Target, an ABM domain-containing protein from bacteria: MSKKLSIIRFKPKPEHYDDFLQDVIENGKEREPGTHFVMKKDDEVIAIVIRDSEGFEQSAQDGVVNWLDERRPMLQEFDPVNRHTIPMTGDLIE

Starting antibody Fv: VH: EVQLLESGGGLVQPGGSLRLSCAASGLTFSRYPMTWVRQAPGKGLEWVSGIRRSGSITYYADSVKGRFTISRDNSKNTLYLQMNSLRAEDTAVYYCAKHGYGSFAIDYWGQGTLVTVSS VL: DIQMTQSPSSLSASVGDRVTITCRSSQGISRLLAWYQQKPEKAPQSLIYAASRLQSGVPSRFSGSGSGTDFTLTISNLQPEDFATYYCQQYYSRRGTFGGGTKVEIK

Predicted structure:
Amino acid sequence: MSKKLSIIRFKPKPEHYDDFLQDVIENGKEREPGTHFVMKKDDEVIAIVIRDSEGFEQSAQDGVVNWLDERRPMLQEFDPVNRHTIPMTGDLIE
Amino acid sequence: EVQLLESGGGLVQPGGSLRLSCAASGLTFSRYPMTWVRQAPGKGLEWVSGIRRSGSITYYADSVKGRFTISRDNSKNTLYLQMNSLRAEDTAVYYCAKHGYGSFAIDYWGQGTLVTVSS
Amino acid sequence: DIQMTQSPSSLSASVGDRVTITCRSSQGISRLLAWYQQKPEKAPQSLIYAASRLQSGVPSRFSGSGSGTDFTLTISNLQPEDFATYYCQQYYSRRGTFGGGTKVEIK
């Protein structure tokens, strides 16, 4: 019954910013209402996702990795460790 | 089962126009990006144009940019390619192709419609 | 645009053979490469995506490998239905270019 909250930061290349922003928006269209948000901030696009703990690990491995891999050419790296994303995930406290 | 059925091909003179349609069934059409790929007689495959699931952003090969317009009507499950200022080198079979969910890779192809541009 | 070079342009093989087709890109494309099969007078069919992942329903005798600029499609135990033309495509960019094709003919 516990929920996780993830904040994922992306830094699209300037020429791909609008294209990538739309990708993030479209990726959230199939999610439960009120569980996916998209924020524009400076040169970043930030996805905010709420999901059940049980489904989180399965979804993150199978879908998000393939989705991200196809989109890495549109993104700038933050640094060698994080590369194309800076994720933060924790327990949602309600 | 997924079906993609192209129509609207035919014989047209250079400088003419033609509109291709691709009727989709057996899928939730509005979920998927779509692409047109063409193949000249006896030749290989050539990417022509792509469109996002919403229709808001479109992409074109340099060889067709400014002459071709891709569009879609999600309420009619139909993809379109408006071809203007046609040239002999546009002669090809035109395939409608479907991407996977959230993917740039093509996972399903229509049967194609032949466009012949001949003076 | 990213150029894709396939080799060979054609090959002859017998049922039961192992054949290998190569595809090279003009720049790094990571693993963002697909393979398609096209039989004469037919539409292409999707075989492999992400360089090595089989599309649903594709027999396990097909396999793909590679990353960066050099990619291979391998058909083990070639069957009569595998005689066709094979194309690679990069989808590293949204302007996904195709290789020139490899025709696999029965010997």

The site is a largely helical, acidic surface comprising D18, D19, Q22, D23, E26, N27, E30, W67, D69, E70, R71, P73 and M74, plus H16 in a loop. Binder residues carry VH or VL and are numbered sequentially along each chain; unprefixed residues are the target's. All structures and binding outcomes here are computed, not measured.

## Mutant 1

Checked in silico, VH R31K/S54D/Y101F looks like a wash. In CDR-H1, VH K31 keeps the salt bridge to E30, and in CDR-H3, VH F101 packs against E30 as tyrosine does. In CDR-H2, VH D54 gains a hydrogen bond to Q22 and a salt bridge to K29, perhaps offset by repulsion from E26.

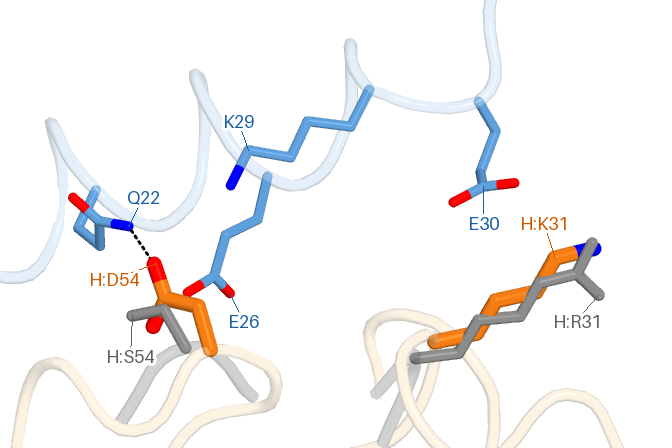
VH S54D and R31K near Q22, E26, K29 and E30, with old side chains gray, new ones orange and target residues blue. Dashes in these pictures mark polar contacts in a single prediction; the discussion ignores those that don't recur across predictions.

## Mutant 2

Applied alone, VH R31K is predicted to be neutral for binding. Here the lysine rests against E30 without a salt bridge, suggesting that this ion pair contributes little. The starting design stays.

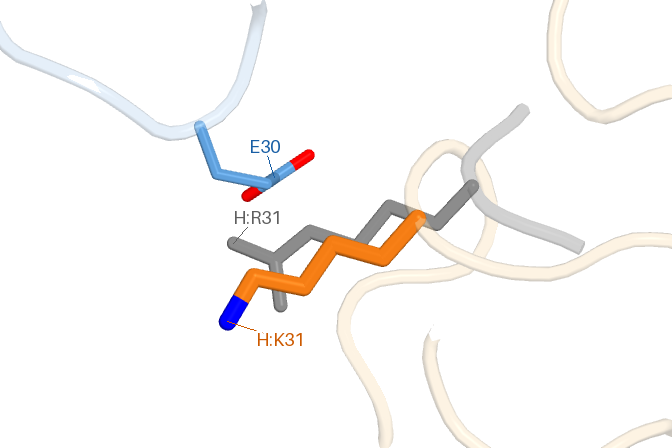
VH R31K beside E30.

## Mutant 3

VH Y59K/S103N with VL L32R is predicted to bind far more weakly than the best design so far. The original residues hydrogen-bond to D19 (VH Y59), hydrogen-bond to E70 (VH S103) and pack against E70 and P73 (VL L32). The mutant has no reliable pose, and the three effects cannot be separated.

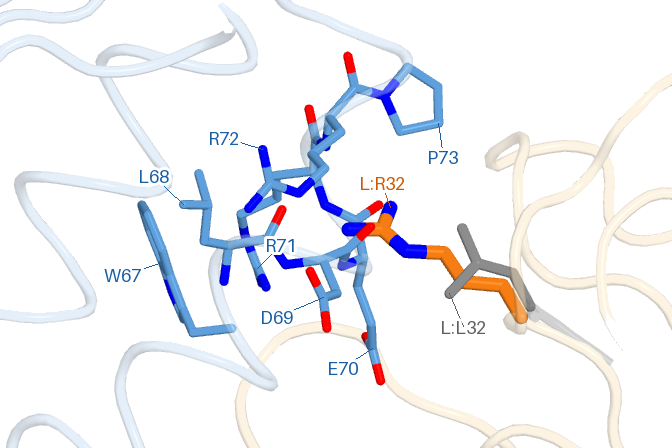
VL L32R, overlaid on the earlier pose, near D69, E70, R71 and P73.

## Mutant 4

For VL L32Y, we'd expect much weaker binding. This CDR-L1 substitution alone leaves the model unable to place the antibody confidently. Leucine fits against E70 and P73, where an aromatic ring may be too bulky.

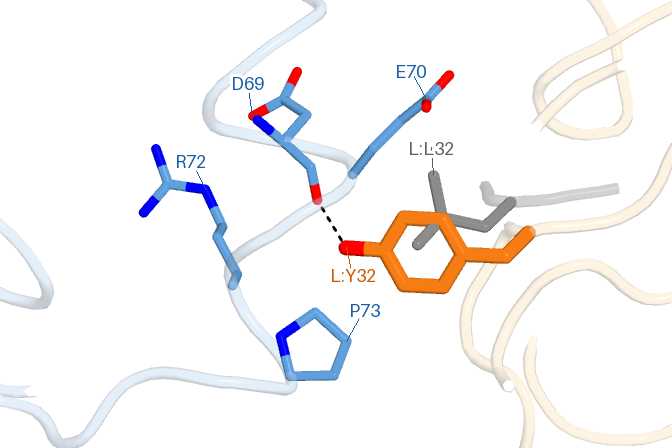
VL L32Y near D69, E70, R72 and P73.

## Mutant 5

VH S54Y/G102L with VL Y92R shows far poorer predicted binding, with no dependable pose. Beforehand, VH S54 grazes E26 and K29, the VH G102 backbone hydrogen-bonds to R71, and VL Y92 lies against P73. Added bulk or the loss of that aromatic contact could be responsible.

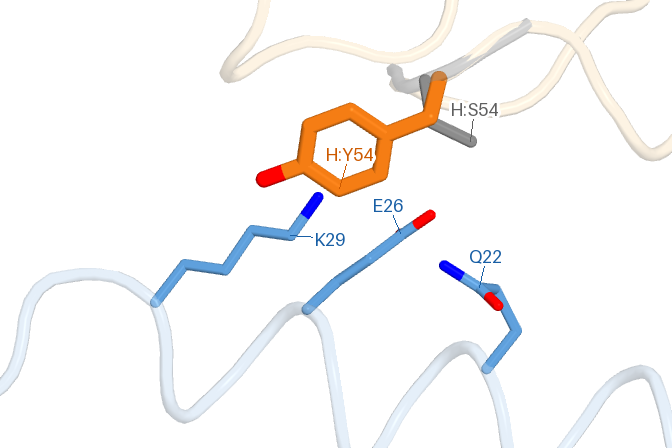
VH S54Y, overlaid on the earlier pose, near Q22, E26 and K29.

## Mutant 6

With VH R52G, modelled binding worsens sharply. This CDR-H2 arginine forms salt bridges with D19, D23 and E26, hydrogen-bonds to the D19 backbone and packs against Q22. Glycine offers neither charge nor reach, and no convincing complex emerges, suggesting that the arginine is an anchor.

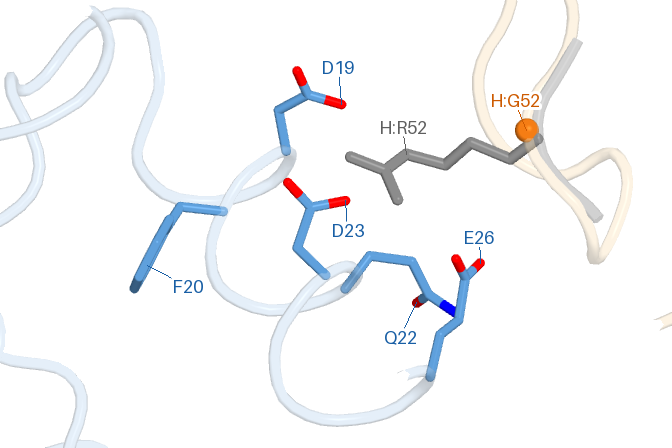
VH R52G, overlaid on the earlier pose, near D19, Q22, D23 and E26.

## Mutant 7

Checked in silico, VH S54G/G102K with VL R95P looks like an upgrade and becomes the best design so far. VH K102 keeps the backbone bond to R71 and now reaches N27, packing against it and hydrogen-bonding to its side chain and backbone. VH G54 and VL P95 make no lasting target contact, and VL R94 loses its salt bridge to D23. The lysine plausibly drives the gain, but is not tested alone.

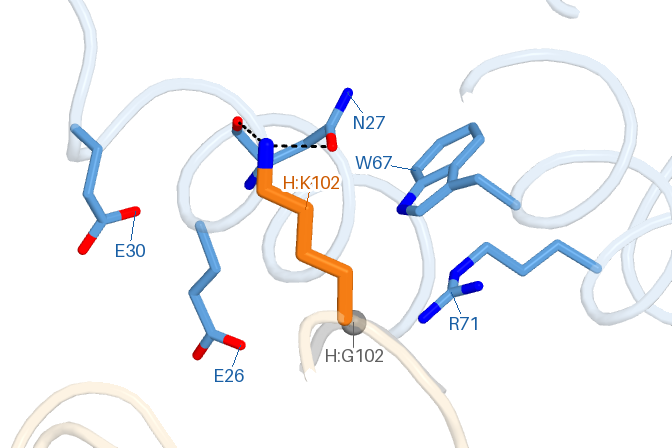
VH G102K near E26, N27, E30, W67 and R71.

## Mutant 8

VH R53K/Y101D/F104H is predicted to be highly detrimental to binding. VH K53 preserves the salt bridge to E30, but VH D101 replaces a hydrogen bond and packing there with a like charge. VH H104 contacts D23 and M74, giving up phenylalanine's hold on E70 and R71, while VH K102 loses N27. Repulsion and a disturbed CDR-H3 probably outweigh the new contacts, including VL S30 with P73 and VL Y92 with H16.

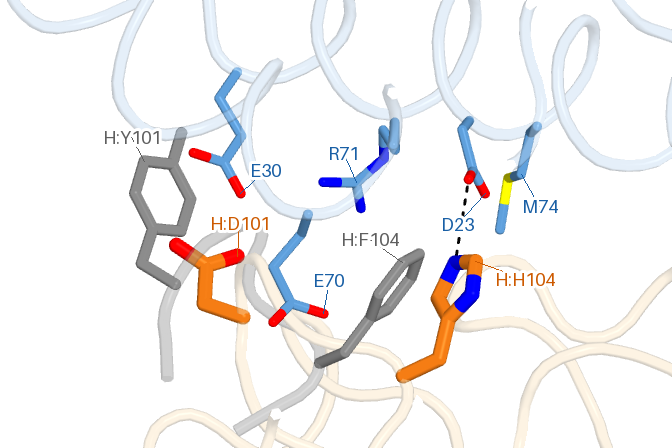
VH F104H and Y101D near D23, E30, E70, R71 and M74.

## Mutant 9

VH R53Y with VL L32S/R94K is modelled to bind far more weakly than the best design so far, and its placement is uncertain. Tyrosine cannot reproduce the VH R53 salt bridge to E30, serine offers less surface to E70 and P73, and lysine may not match VL R94 at D19. Any of these could matter.

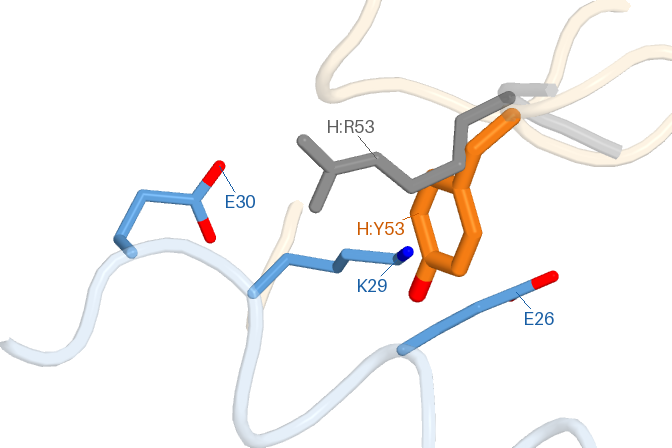
VH R53Y, overlaid on the earlier pose, near E26, K29 and E30.

## Mutant 10

For VL S93D, we'd expect stronger binding, and it is carried forward. The CDR-L3 serine has no regular target contact, and aspartate only brushes H16, while VH Y101 stops packing against E30. A favorable interaction with the histidine is possible, but the contacts do little to explain the gain.

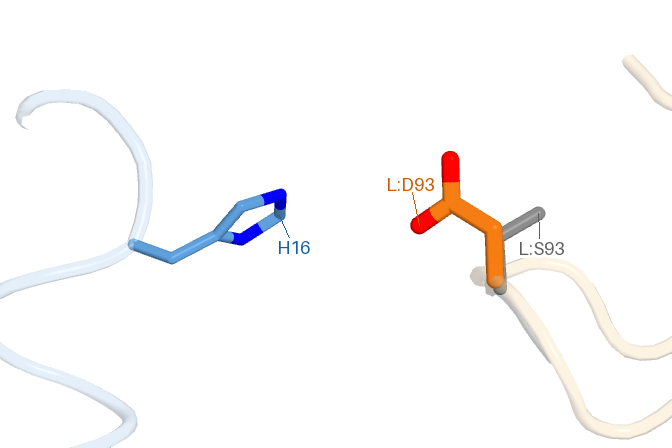
VL S93D beside H16.

## Mutant 11

VH R52N/K102T/F104H shows much poorer predicted binding and yields no trustworthy pose. It removes the charge facing D19, D23 and E26, shortens the side chain reaching N27 and W67, and alters the ring against E70 and R71. Given mutant 6, losing the arginine may be enough.

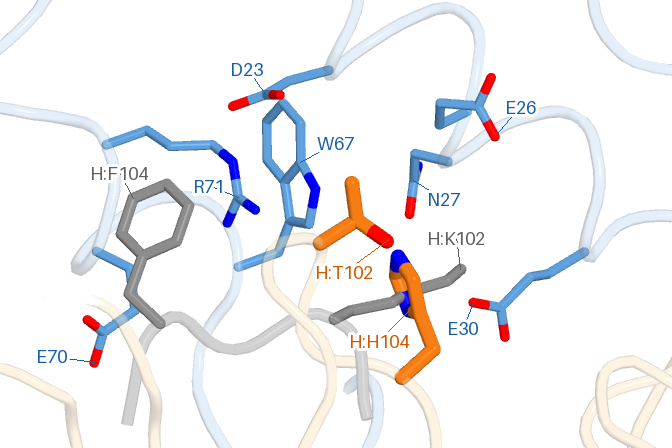
VH K102T and F104H near N27, W67, E70 and R71.

## Mutant 12

With VH Y101T/F104K and VL Y92E, modelled binding worsens greatly, and no clear binding mode remains. Three aromatics go at once: VH Y101 at E30, VH F104 at E70 and R71, and VL Y92 at P73. Smaller or charged replacements probably cover this surface poorly.

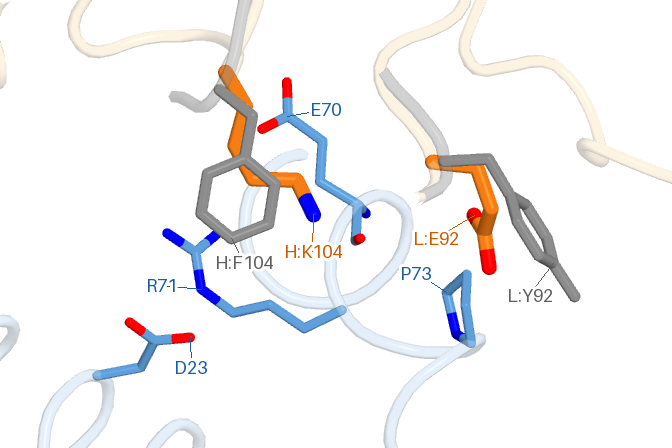
VH F104K and VL Y92E, overlaid on the earlier pose, near E70, R71 and P73.

## Mutant 13

Checked in silico, VH R31K/K102G with VL S30L looks like a downgrade. VH G102 retains the backbone bond to R71 but loses N27 and W67. VH K31 drops the salt bridge to E30, and VH Y59 no longer packs against D19. Packing gained by VL L30 on P73 and VH Y101 on E30 does not compensate. Since VH R31K was neutral earlier, removing VH K102 is the likelier cause.

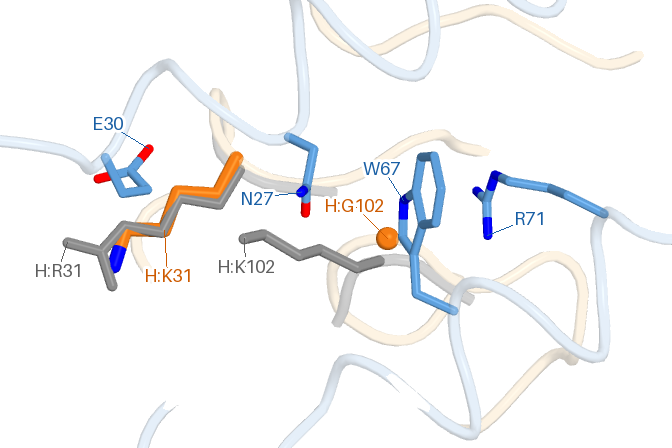
VH K102G and R31K near N27, E30, W67 and R71.

## Mutant 14

Applied to the current design, VL L32Y is predicted to be strongly detrimental. As in mutant 4, replacing the leucine against E70 and P73 leaves no credible pose, so the poor fit appears to persist across both backgrounds.

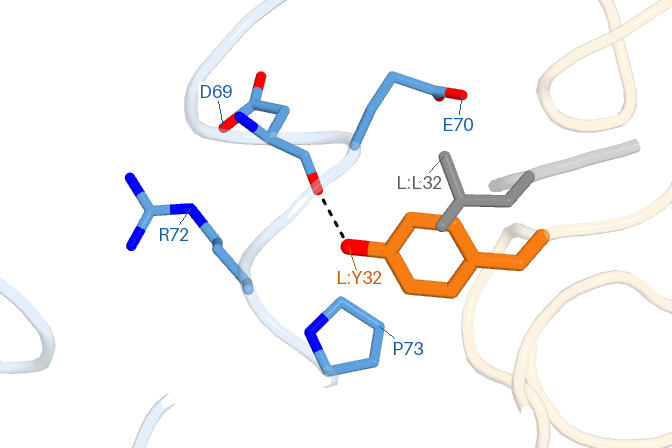
VL L32Y near D69, E70, R72 and P73.

## Mutant 15

VH P33D is predicted to bind more tightly than the best design so far, and replaces it. Neither residue at this CDR-H1 position makes sustained target contact. VH R53 gains a hydrogen bond to N27, and VH R52 packs against D19 but loses its bond to that backbone, loses its E26 salt bridge and approaches the like-charged R71. VH R31 loses its E30 salt bridge. The effect seems indirect, perhaps a repositioning of the arginines; these mixed changes do not settle it.

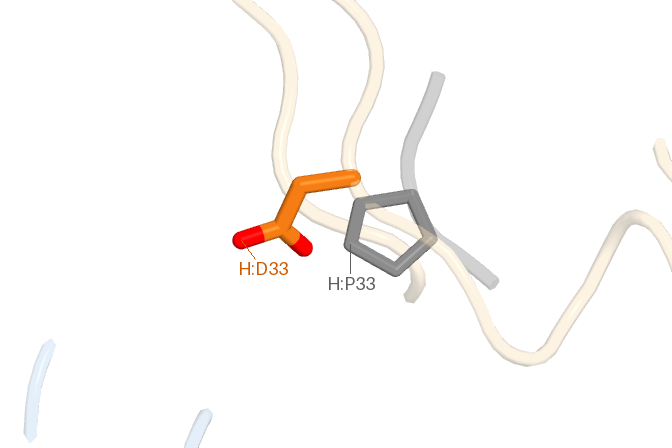
VH P33D, with no target residue close enough to be drawn.

## Mutant 16

For VH R31K/G54T/K102G, we'd expect far weaker binding. VH K31 loses a faint contact with E30, and VH G102 gives up packing against W67. VH T54 presses against E26, while VH R53 trades its bonds to N27 and E30 for a salt bridge to E26, and VH R52 stops packing against D19. A shifted CDR-H2 may compound the loss of VH K102.

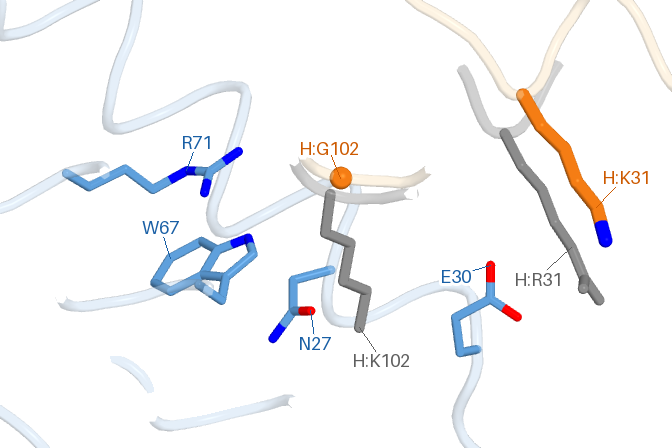
VH K102G and R31K near N27, E30, W67 and R71.

## The overall best design

Mutant 15 carries VH P33D/S54G/G102K and VL S93D/R95P. It is predicted to bind far better than the start, with moderate confidence in the modelled interface.

Final sequence: VH: EVQLLESGGGLVQPGGSLRLSCAASGLTFSRYDMTWVRQAPGKGLEWVSGIRRGGSITYYADSVKGRFTISRDNSKNTLYLQMNSLRAEDTAVYYCAKHGYKSFAIDYWGQGTLVTVSS VL: DIQMTQSPSSLSASVGDRVTITCRSSQGISRLLAWYQQKPEKAPQSLIYAASRLQSGVPSRFSGSGSGTDFTLTISNLQPEDFATYYCQQYYDRPGTFGGGTKVEIK

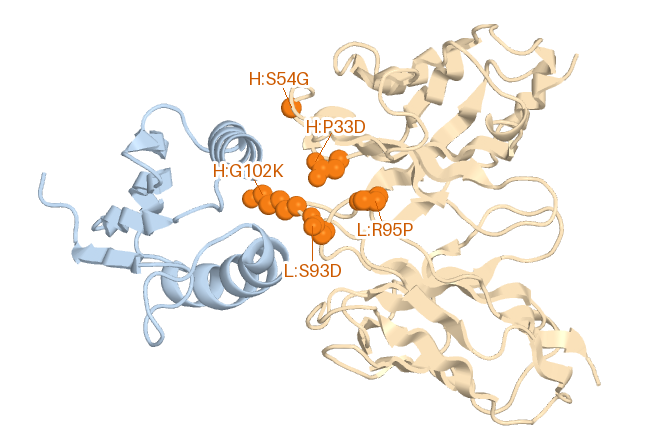
The final complex, with the target pale blue, the binder pale orange and side chains that differ from the start as orange spheres.

## What this target wants

The predictions favor arginines facing the acidic helix: VH R52 at D19 and D23, VH R53 at E30 and VL R94 at D19, although only VH R52 is tested alone. VH I57 and Y59 add packing around D19.

Around E70, R71 and P73, they favor leucine at VL 32, with aromatics at VH 104, VL 91 and VL 92 and a hydrogen bond from VH S103. A long lysine at VH 102 appears useful for reaching W67 or N27, while its backbone bonds to R71. VH 101 suits an aromatic against E30, and VH 31 tolerates lysine.

Aspartates at VH 33 and VL 93 each improve predicted binding with little or no direct contact, so peripheral positions matter even when their charge matches the site's. The predictions argue against removing VH R52 or placing tyrosine at VL 32. Less certainly, since these come in combinations, they disfavor an acid at VH 101, replacing VH F104 and shortening VH K102.